# Reading a nanobody interface on a Chloroflexota response regulator, change by change

The target is a DNA-binding response regulator from Chloroflexota, and the binder is a nanobody. Residues are numbered sequentially along each chain.

Target sequence: MTPALNVVIVDDEPTLAVVMRMLILQEWPHAEVSLFTSPDDLQTGLLEVPAESVVLMDRRLGGMDSYSAIAELLGSRPDLRVVMLSASLGPEEVASARAAGAVAAYEKPGGINAWHQLFAAVMSSAVDA

Starting nanobody: QVQLQESGGGLVQAGGSLRLSCAASGRTSSILLIAWFRQTPGKEREFVAAILLKPDLTLYADSVKGRLTISRGNAKNTVSLQMNVLKPDDTAVYYCAAYSTDSRRVIDYWGQGTQVTVSS

Predicted starting complex, target first:
Amino acid sequence: MTPALNVVIVDDEPTLAVVMRMLILQEWPHAEVSLFTSPDDLQTGLLEVPAESVVLMDRRLGGMDSYSAIAELLGSRPDLRVVMLSASLGPEEVASARAAGAVAAYEKPGGINAWHQLFAAVMSSAVDA
Amino acid sequence: QVQLQESGGGLVQAGGSLRLSCAASGRTSSILLIAWFRQTPGKEREFVAAILLKPDLTLYADSVKGRLTISRGNAKNTVSLQMNVLKPDDTAVYYCAAYSTDSRRVIDYWGQGTQVTVSS
């Protein structure tokens, strides 16, 4: 069974975003993966984002925390599943992400294998939720 | 600003080989990654392989691992897809895509596609 998988990446580091897209496609070759570089870019393209898409939202975008952007997004699109990604993640950041409406938060790993494990966890959680 | 031209498609018997080529022109210094996708009519587009140009990193879909090899070509701004031990299931239009940046934006460029047909 190969259900439709729609992923949105919001990250202002374009090389990392492209690598993340390709790692997802390596595991899910039929996935649709869209890239946005800011919450404003995402808002502009929001009508094109499929229902129940998984959104991988970087914690720091343009020098600001993304918590309010997460809350705004879910206010207008409560069907989306937001997962926050962060270079460093402690209990306070996890709590803030959940308060904003994210279903999970993960620390960005440093290696290819760890990225595959993170995406497997994200996709399993989003599908089951 | 980036143009992509695929070549090397055609008809081949099962078990045979083909080499596809993707030539990029225009503002090629801004390209981050080149990828191959394929699509059969009535089905969703499928990722095949990608090469990150800095640093050199290659990625493959599980369905093609061990049979297909993506590499930089000898010609300037060219990426090759060597396809070995071809199966009828590999029949598709193969598209080259380039992912480029101009500051904080990632821009996707696509070629027109080249048909690969694998007969039994």

Every structure and every outcome below is a computed prediction, and none has been tested in the lab.

## 1. R104->S

R104 sits in the binder's CDR3. In the starting design its side chain forms a salt bridge with target D12, while its backbone hydrogen-bonds to target T37. The change replaces a long, positively charged side chain with a small, neutral one. Is the R104->S design predicted to be a stronger binder than the starting design?

No, the prediction is weaker, by a plain margin. The model doesn't settle on a placement for S104, so its new contacts can't be read. A likely reason is charge: serine cannot form a salt bridge with D12. The starting design remains the best design so far.

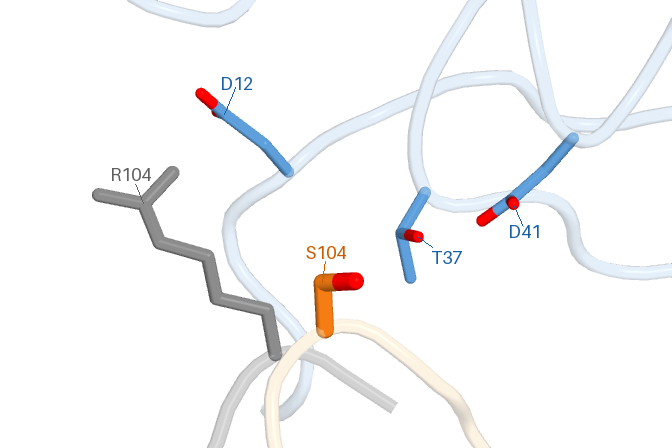
R104->S with the target's D12, T37 and D41 in blue, the old side chain in gray and the new one in orange, laid onto the earlier design's pose. In every panel, a dashed line is a polar contact in that particular model; the discussion ignores those that don't recur across predictions.

## 2. V106->I/D108->E

Both positions are in CDR3. V106 packs against P14, V18 and L35 of the target, a nonpolar patch. D108 forms a salt bridge with target R21. Each change keeps the character of the side chain and makes it slightly longer. Is predicted binding better after V106->I/D108->E, or not?

Better, yes, and plainly so. I106 touches the same three target residues as valine did, and E108 keeps the salt bridge with R21. The extra length may let both side chains fill their places more fully, but the contact list barely moves, and nothing here separates one change from the other. This pair becomes the best design so far.

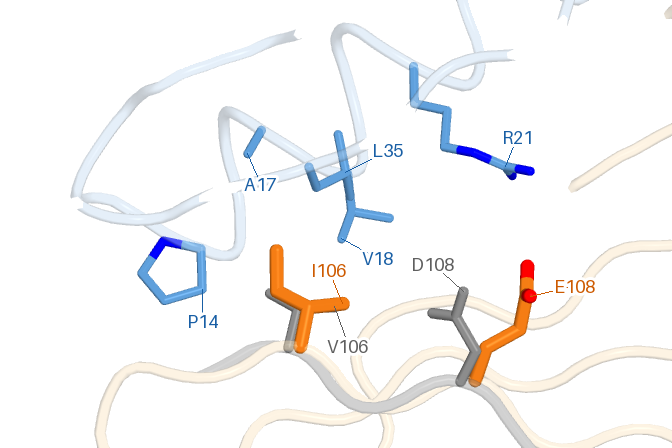
V106->I/D108->E beside the target's P14, A17, V18, R21 and L35.

## 3. L52->I/Y99->W

L52, in CDR2, packs on target V19. Y99, in CDR3, lies against V18, R21 and M22 of the target and also hydrogen-bonds to R21. One change reshapes a nonpolar side chain without altering its size much; the other swaps one aromatic residue for a larger one. Would this design be expected to bind the target weaker than the best design so far, or stronger?

Weaker, most likely, and by a plain margin. Neither new side chain gets a trustworthy placement, so there are no new contacts to compare. Tryptophan's bulk may be hard to fit where tyrosine sat, but the two changes came together and the blame can't be divided. The design carrying I106 and E108 stays in front.

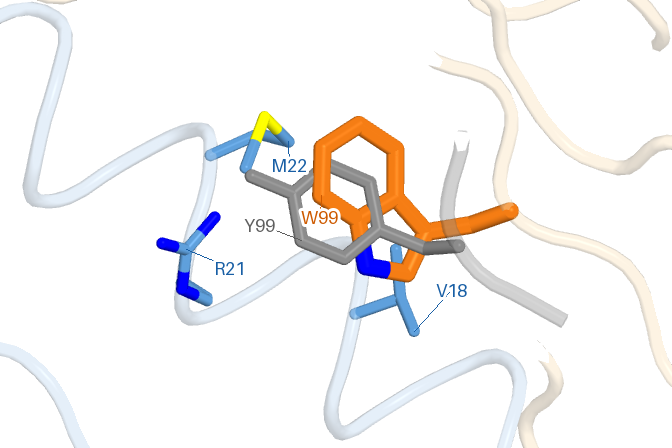
Y99->W beside the target's V18, R21 and M22.

## 4. R105->H

R105 is another CDR3 residue, next door to R104. In the best design so far it makes no steady contact with the target. Histidine is smaller than arginine and is mostly uncharged at neutral pH. Should the R105->H design be considered a predicted downgrade?

Yes, a downgrade, and a large one. H105 has no reliable modelled position, and the arginine it replaces had no lasting contact to lose, so the contacts don't explain the size of the drop. The change is set aside.

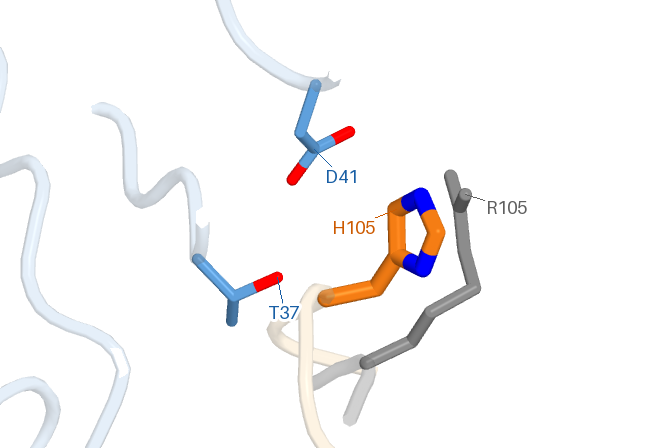
R105->H with the target's T37 and D41, laid onto the earlier design's pose.

## 5. I106->T

I106 came in with the second design and packs on P14, V18 and L35 of the target. Threonine is shorter and carries a hydroxyl group. What happens to predicted affinity for the target when I106->T is introduced into the binder?

Affinity falls, by a large margin in the prediction. The model offers no dependable position for T106. The likely cause is polarity: a hydroxyl group is a poor match for the nonpolar surface that isoleucine was covering. I106 stays.

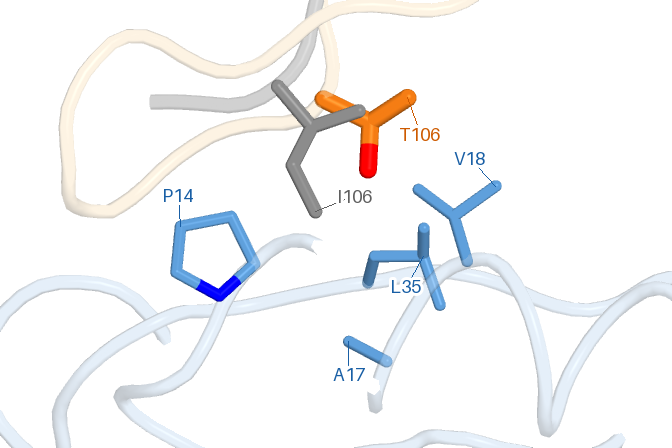
I106->T beside the target's P14, A17, V18 and L35, laid onto the earlier design's pose.

## 6. Y99->E

Y99 still packs on V18, R21 and M22 of the target and hydrogen-bonds to R21. Glutamate gives up the aromatic ring and brings a negative charge, which could appeal to R21 but not to V18 or M22. On the computed evidence, is Y99->E a help, a hindrance, or neither?

A hindrance, and a large one in this version of the binder. E99 has no settled placement, so it is unclear whether it reaches R21 at all. Losing the ring's nonpolar surface may cost more here than the new charge returns, though the model shows no contacts that would confirm it. Y99 is kept.

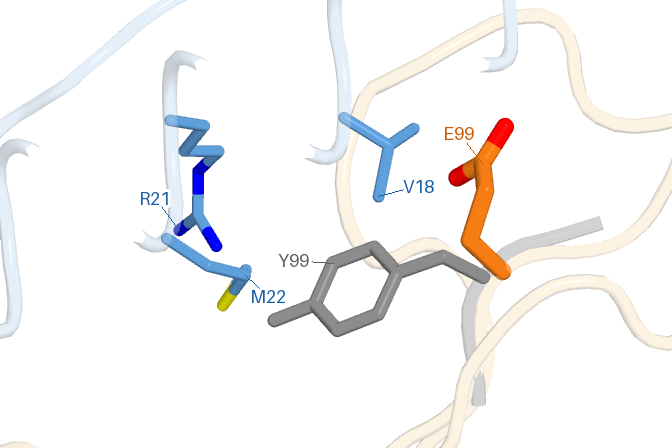
Y99->E beside the target's V18, R21 and M22, laid onto the earlier design's pose.

## 7. L59->V/Y99->D

L59, in CDR2, packs on M22, L23 and Q26 of the target. Y99 has the contacts just described. Valine is a shorter nonpolar side chain than leucine, and aspartate is a shorter acid than glutamate. Is this design predicted to be a stronger binder than the best design so far?

No, it is predicted to be far weaker. Neither V59 nor D99 is placed with any certainty. Both changes shorten side chains that had been lying against the target, so lost reach is a reasonable suspicion, but the pair can't be split into separate effects. The best design so far is unchanged.

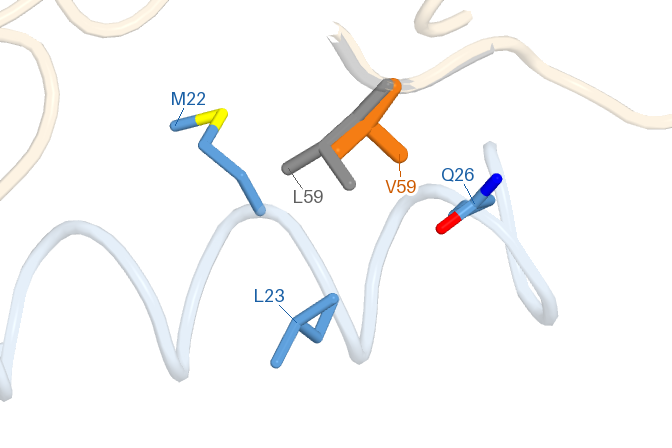
L59->V beside the target's M22, L23 and Q26, laid onto the earlier design's pose.

## 8. T101->Y

T101, in CDR3, makes only marginal contact with target P14. Tyrosine puts a large aromatic ring in place of a small polar side chain. Is predicted binding better after T101->Y, or not?

Better, yes, by a plain margin. Y101 now packs properly on P14, and binder residue L52 picks up a contact with target T15. The aromatic ring probably helps by offering proline a broader nonpolar surface than threonine could. Y101 is carried forward.

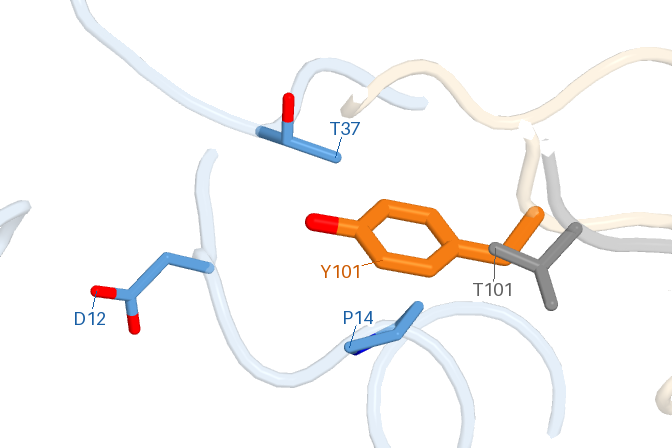
T101->Y beside the target's D12, P14 and T37.

## 9. Y101->D

The same position is changed again. Y101 packs on target P14, and aspartate would replace its ring with a short, negatively charged side chain. Would this design be expected to bind the target weaker than the best design so far, or stronger?

Weaker, most likely, and by a large margin. D101 has no clear position in the model. Aspartate has no ring to lay against P14, and its charge gains nothing from a nonpolar neighbor, which is the probable reason. Y101 remains.

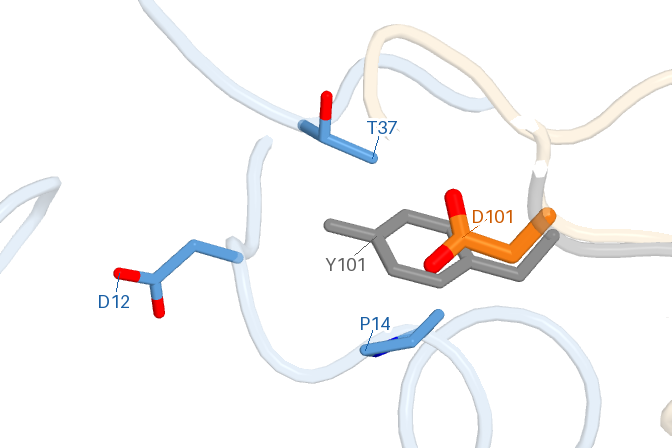
Y101->D beside the target's D12, P14 and T37, laid onto the earlier design's pose.

## 10. L52->I/R104->E

L52 now packs on T15 and V19 of the target. R104 hydrogen-bonds to T37 through its backbone; its earlier salt bridge with D12 is no longer among the modelled contacts. The changes reshape the first side chain and reverse the charge of the second. Should this design be considered a predicted downgrade?

Yes, a downgrade, by a plain margin. I52 keeps V19 but loses T15. E104 keeps the backbone hydrogen bond to T37, as a backbone contact can survive a change of side chain. The lost T15 contact may contribute, as may the reversed charge, and this design can't say which matters. Neither change is kept.

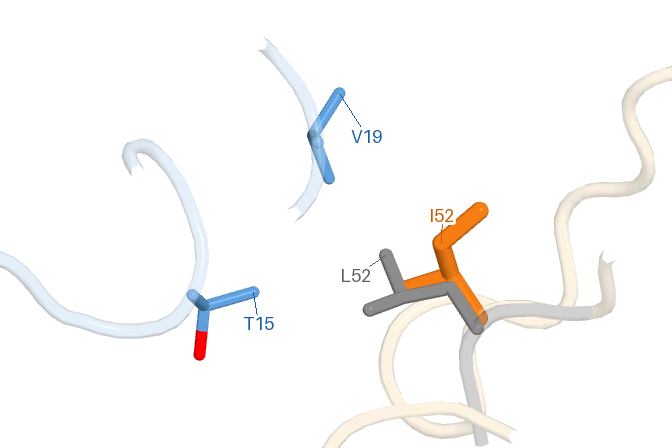
L52->I beside the target's T15 and V19.

## 11. L33->A

L33, in CDR1, packs on V18 and M22 of the target. Alanine cuts that side chain back to a single methyl group. What happens to predicted affinity for the target when L33->A is introduced?

Affinity rises, by a plain margin in the prediction. That is surprising from the contacts alone: A33 only grazes V18 and no longer reaches M22. Elsewhere, binder R105 gains a contact with target T44, while L52 loses T15. A smaller side chain may relieve crowding, but the contacts don't establish that. A33 joins the best design so far.

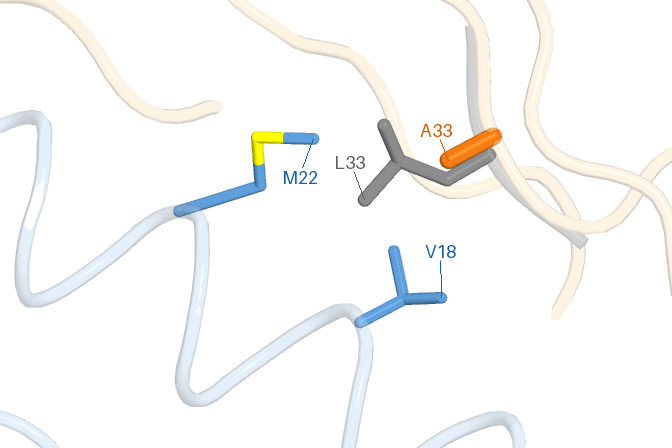
L33->A beside the target's V18 and M22.

## 12. Y99->E

This change has appeared before, but the binder around it now carries Y101 and A33. Y99 again packs on V18, R21 and M22 of the target and hydrogen-bonds to R21. In this new setting, is Y99->E a predicted help, a hindrance, or neither?

A help, by a plain margin. E99 keeps contact with all three target residues and forms a salt bridge with R21, whose opposite charge is the likely attraction. Around it, L32 gains V18 and L59 gains Q26, while F47 loses M22, R105 loses T44 and I106 loses V18. The earlier setback shows that the benefit depends on the surrounding binder, though not whether Y101, A33 or both make the difference. E99 is carried forward.

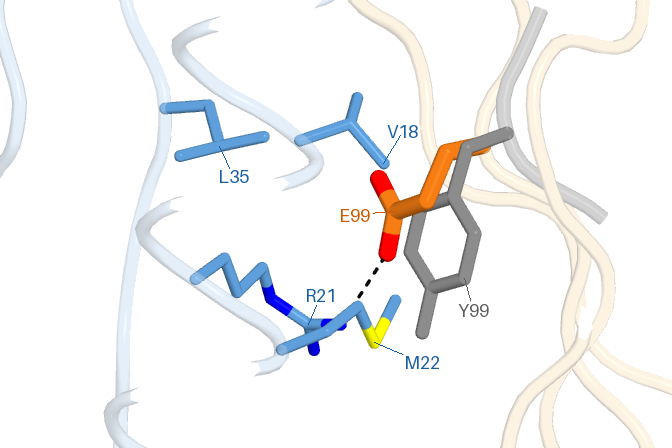
Y99->E beside the target's V18, R21, M22 and L35.

## 13. E99->L/R105->D

E99 now holds its salt bridge with target R21 and packs on V18, R21 and M22. R105 has also found a partner, target D41, which it packs against and meets in a salt bridge. The changes remove one charge and reverse the other. Is this design predicted to be a stronger binder than the best design so far?

No, far weaker. The binder settles in a different pose, with L99 against L16 and V19 of the target and D105 making no steady contact. Both salt bridges are gone, and an aspartate at 105 would repel D41 rather than attract it. That fits the drop, but the shared changes and shifted pose prevent a separate verdict on either. E99 and R105 stay.

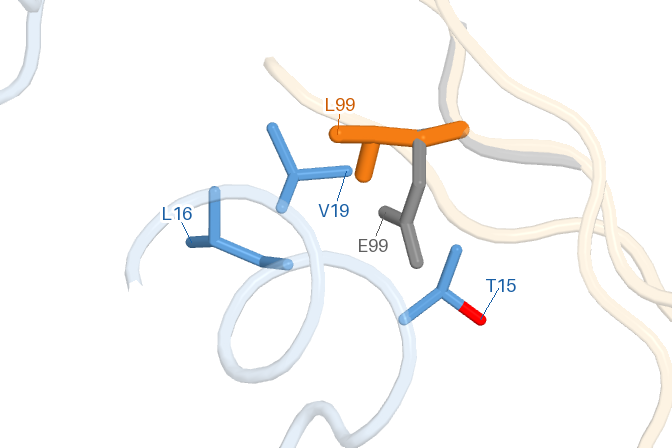
E99->L beside the target's T15, L16 and V19, with the old binder laid onto the new pose.

## 14. S103->R

S103 is in CDR3 but has no steady contact with the target. Arginine is much longer and positively charged. Is predicted binding better after S103->R, or not?

Not better; essentially unchanged. R103 finds no lasting target contact either, which is probably why so large a change in side chain matters so little. The best design so far keeps S103.

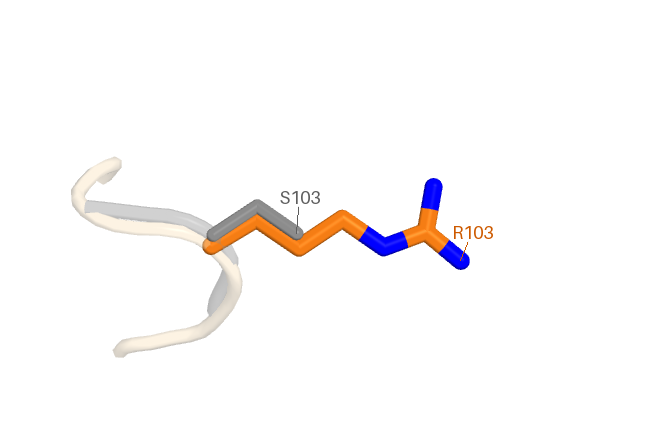
S103->R, with no target residue close enough to be drawn.

## 15. I106->V

I106 now packs on P14, L35 and T37 of the target. This change restores the valine of the starting design in a binder that has since changed around it. Would this design be expected to bind the target weaker than the best design so far, or stronger?

Probably neither; the two are roughly equal. V106 keeps P14 and L35, and trades T37 for V18. Valine is close to threonine in size but nonpolar, so its tolerance here supports the idea that polarity was the trouble with I106->T. I106 is retained.

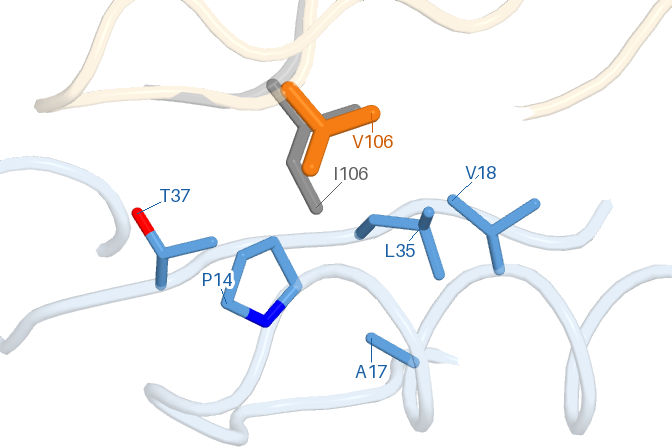
I106->V beside the target's P14, A17, V18, L35 and T37.

## 16. L52->I/P55->L

Both positions are in CDR2. L52 packs on V18 and V19 of the target, while P55 has no steady contact. One change reshapes a nonpolar side chain; the other replaces a compact proline with a longer, more flexible leucine. Should this design be considered a predicted downgrade?

No, an upgrade, by a plain margin. I52 keeps V19 and exchanges V18 for M22, while L55 reaches T15. Leucine's added length probably explains that new contact, but the gain belongs to the pair as tested. Both changes enter the best design so far.

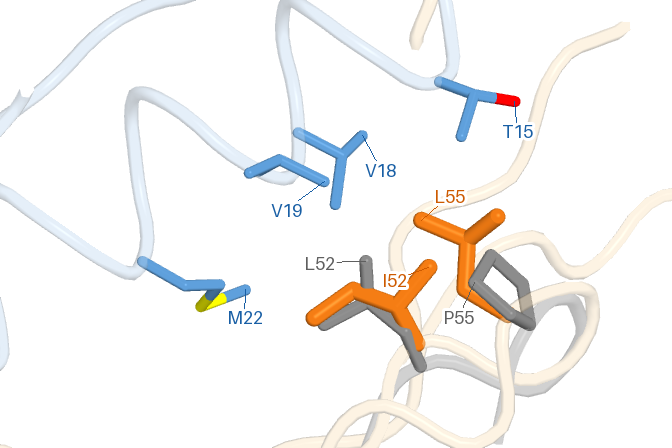
L52->I/P55->L beside the target's T15, V18, V19 and M22.

## 17. A50->G/I106->W

A50, in CDR2, packs on target M22, and I106 packs on P14, L35 and T37. Glycine removes the first side chain altogether, while tryptophan greatly enlarges the second. What happens to predicted affinity for the target?

Affinity holds steady. G50 hardly meets M22, while W106 covers P14, V18, L35 and F36. I52 gains V18 and Y101 gains T37, but A35 loses M22 and E99 loses both V18 and M22. Gains and losses may offset each other, though the pair can't show what each change does alone. The best design so far stands.

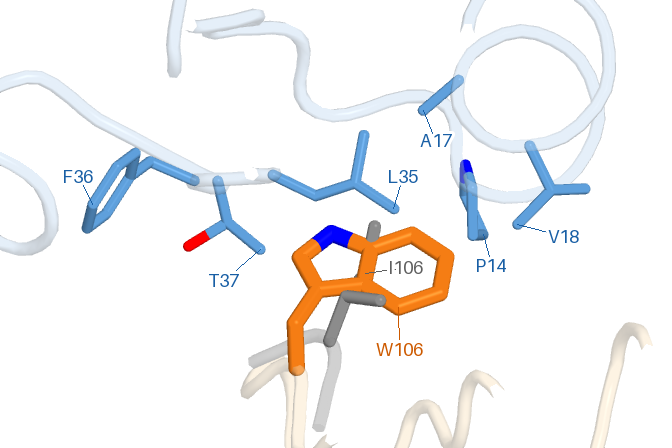
I106->W beside the target's P14, A17, V18, L35, F36 and T37.

## The final design

The overall best is the design that added I52 and L55. It also carries A33, E99, Y101, I106 and E108, and it is predicted to bind far better than the starting nanobody.

Final nanobody: QVQLQESGGGLVQAGGSLRLSCAASGRTSSILAIAWFRQTPGKEREFVAAIILKLDLTLYADSVKGRLTISRGNAKNTVSLQMNVLKPDDTAVYYCAAESYDSRRIIEYWGQGTQVTVSS

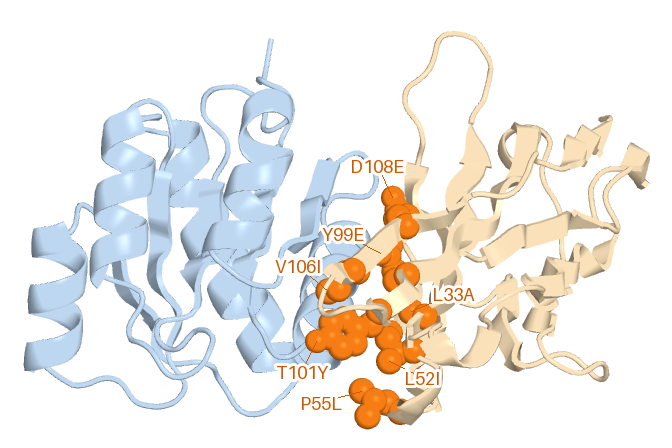
The whole final complex, with the target in pale blue, the binder in pale orange, and side chains that differ from the start as orange spheres.

## What this target wants from a binder

The predictions favor nonpolar side chains over the target's helix surface around P14, V18, V19 and M22. At 106, isoleucine and valine both serve and threonine does not; tryptophan is tolerated alongside A50->G. At 101, an aromatic ring against P14 is favored over threonine, and aspartate is a poor choice. At 52 and 55, isoleucine and leucine work as a pair, but isoleucine at 52 also appeared in two weaker designs, so it is no safe gain by itself. Leucine at 59 packs well, and its only replacement was tested alongside another change.

Charge needs a partner. Glutamate at 108 keeps a salt bridge with R21, and glutamate at 99 can add another, but only in a suitable background. Arginine at 105 is worth keeping: it eventually pairs with D41, and both replacements fared much worse, one of them in a joint change. Arginine at 104 is also favored, though its role shifts from a salt bridge with D12 to a backbone hydrogen bond with T37.

More contact is not always better, as alanine at 33 shows. Position 103 looks indifferent to the one change tried. The main things to avoid are polar or acidic side chains against the nonpolar patch around P14, and assuming that a change which fails in one binder must fail in the next.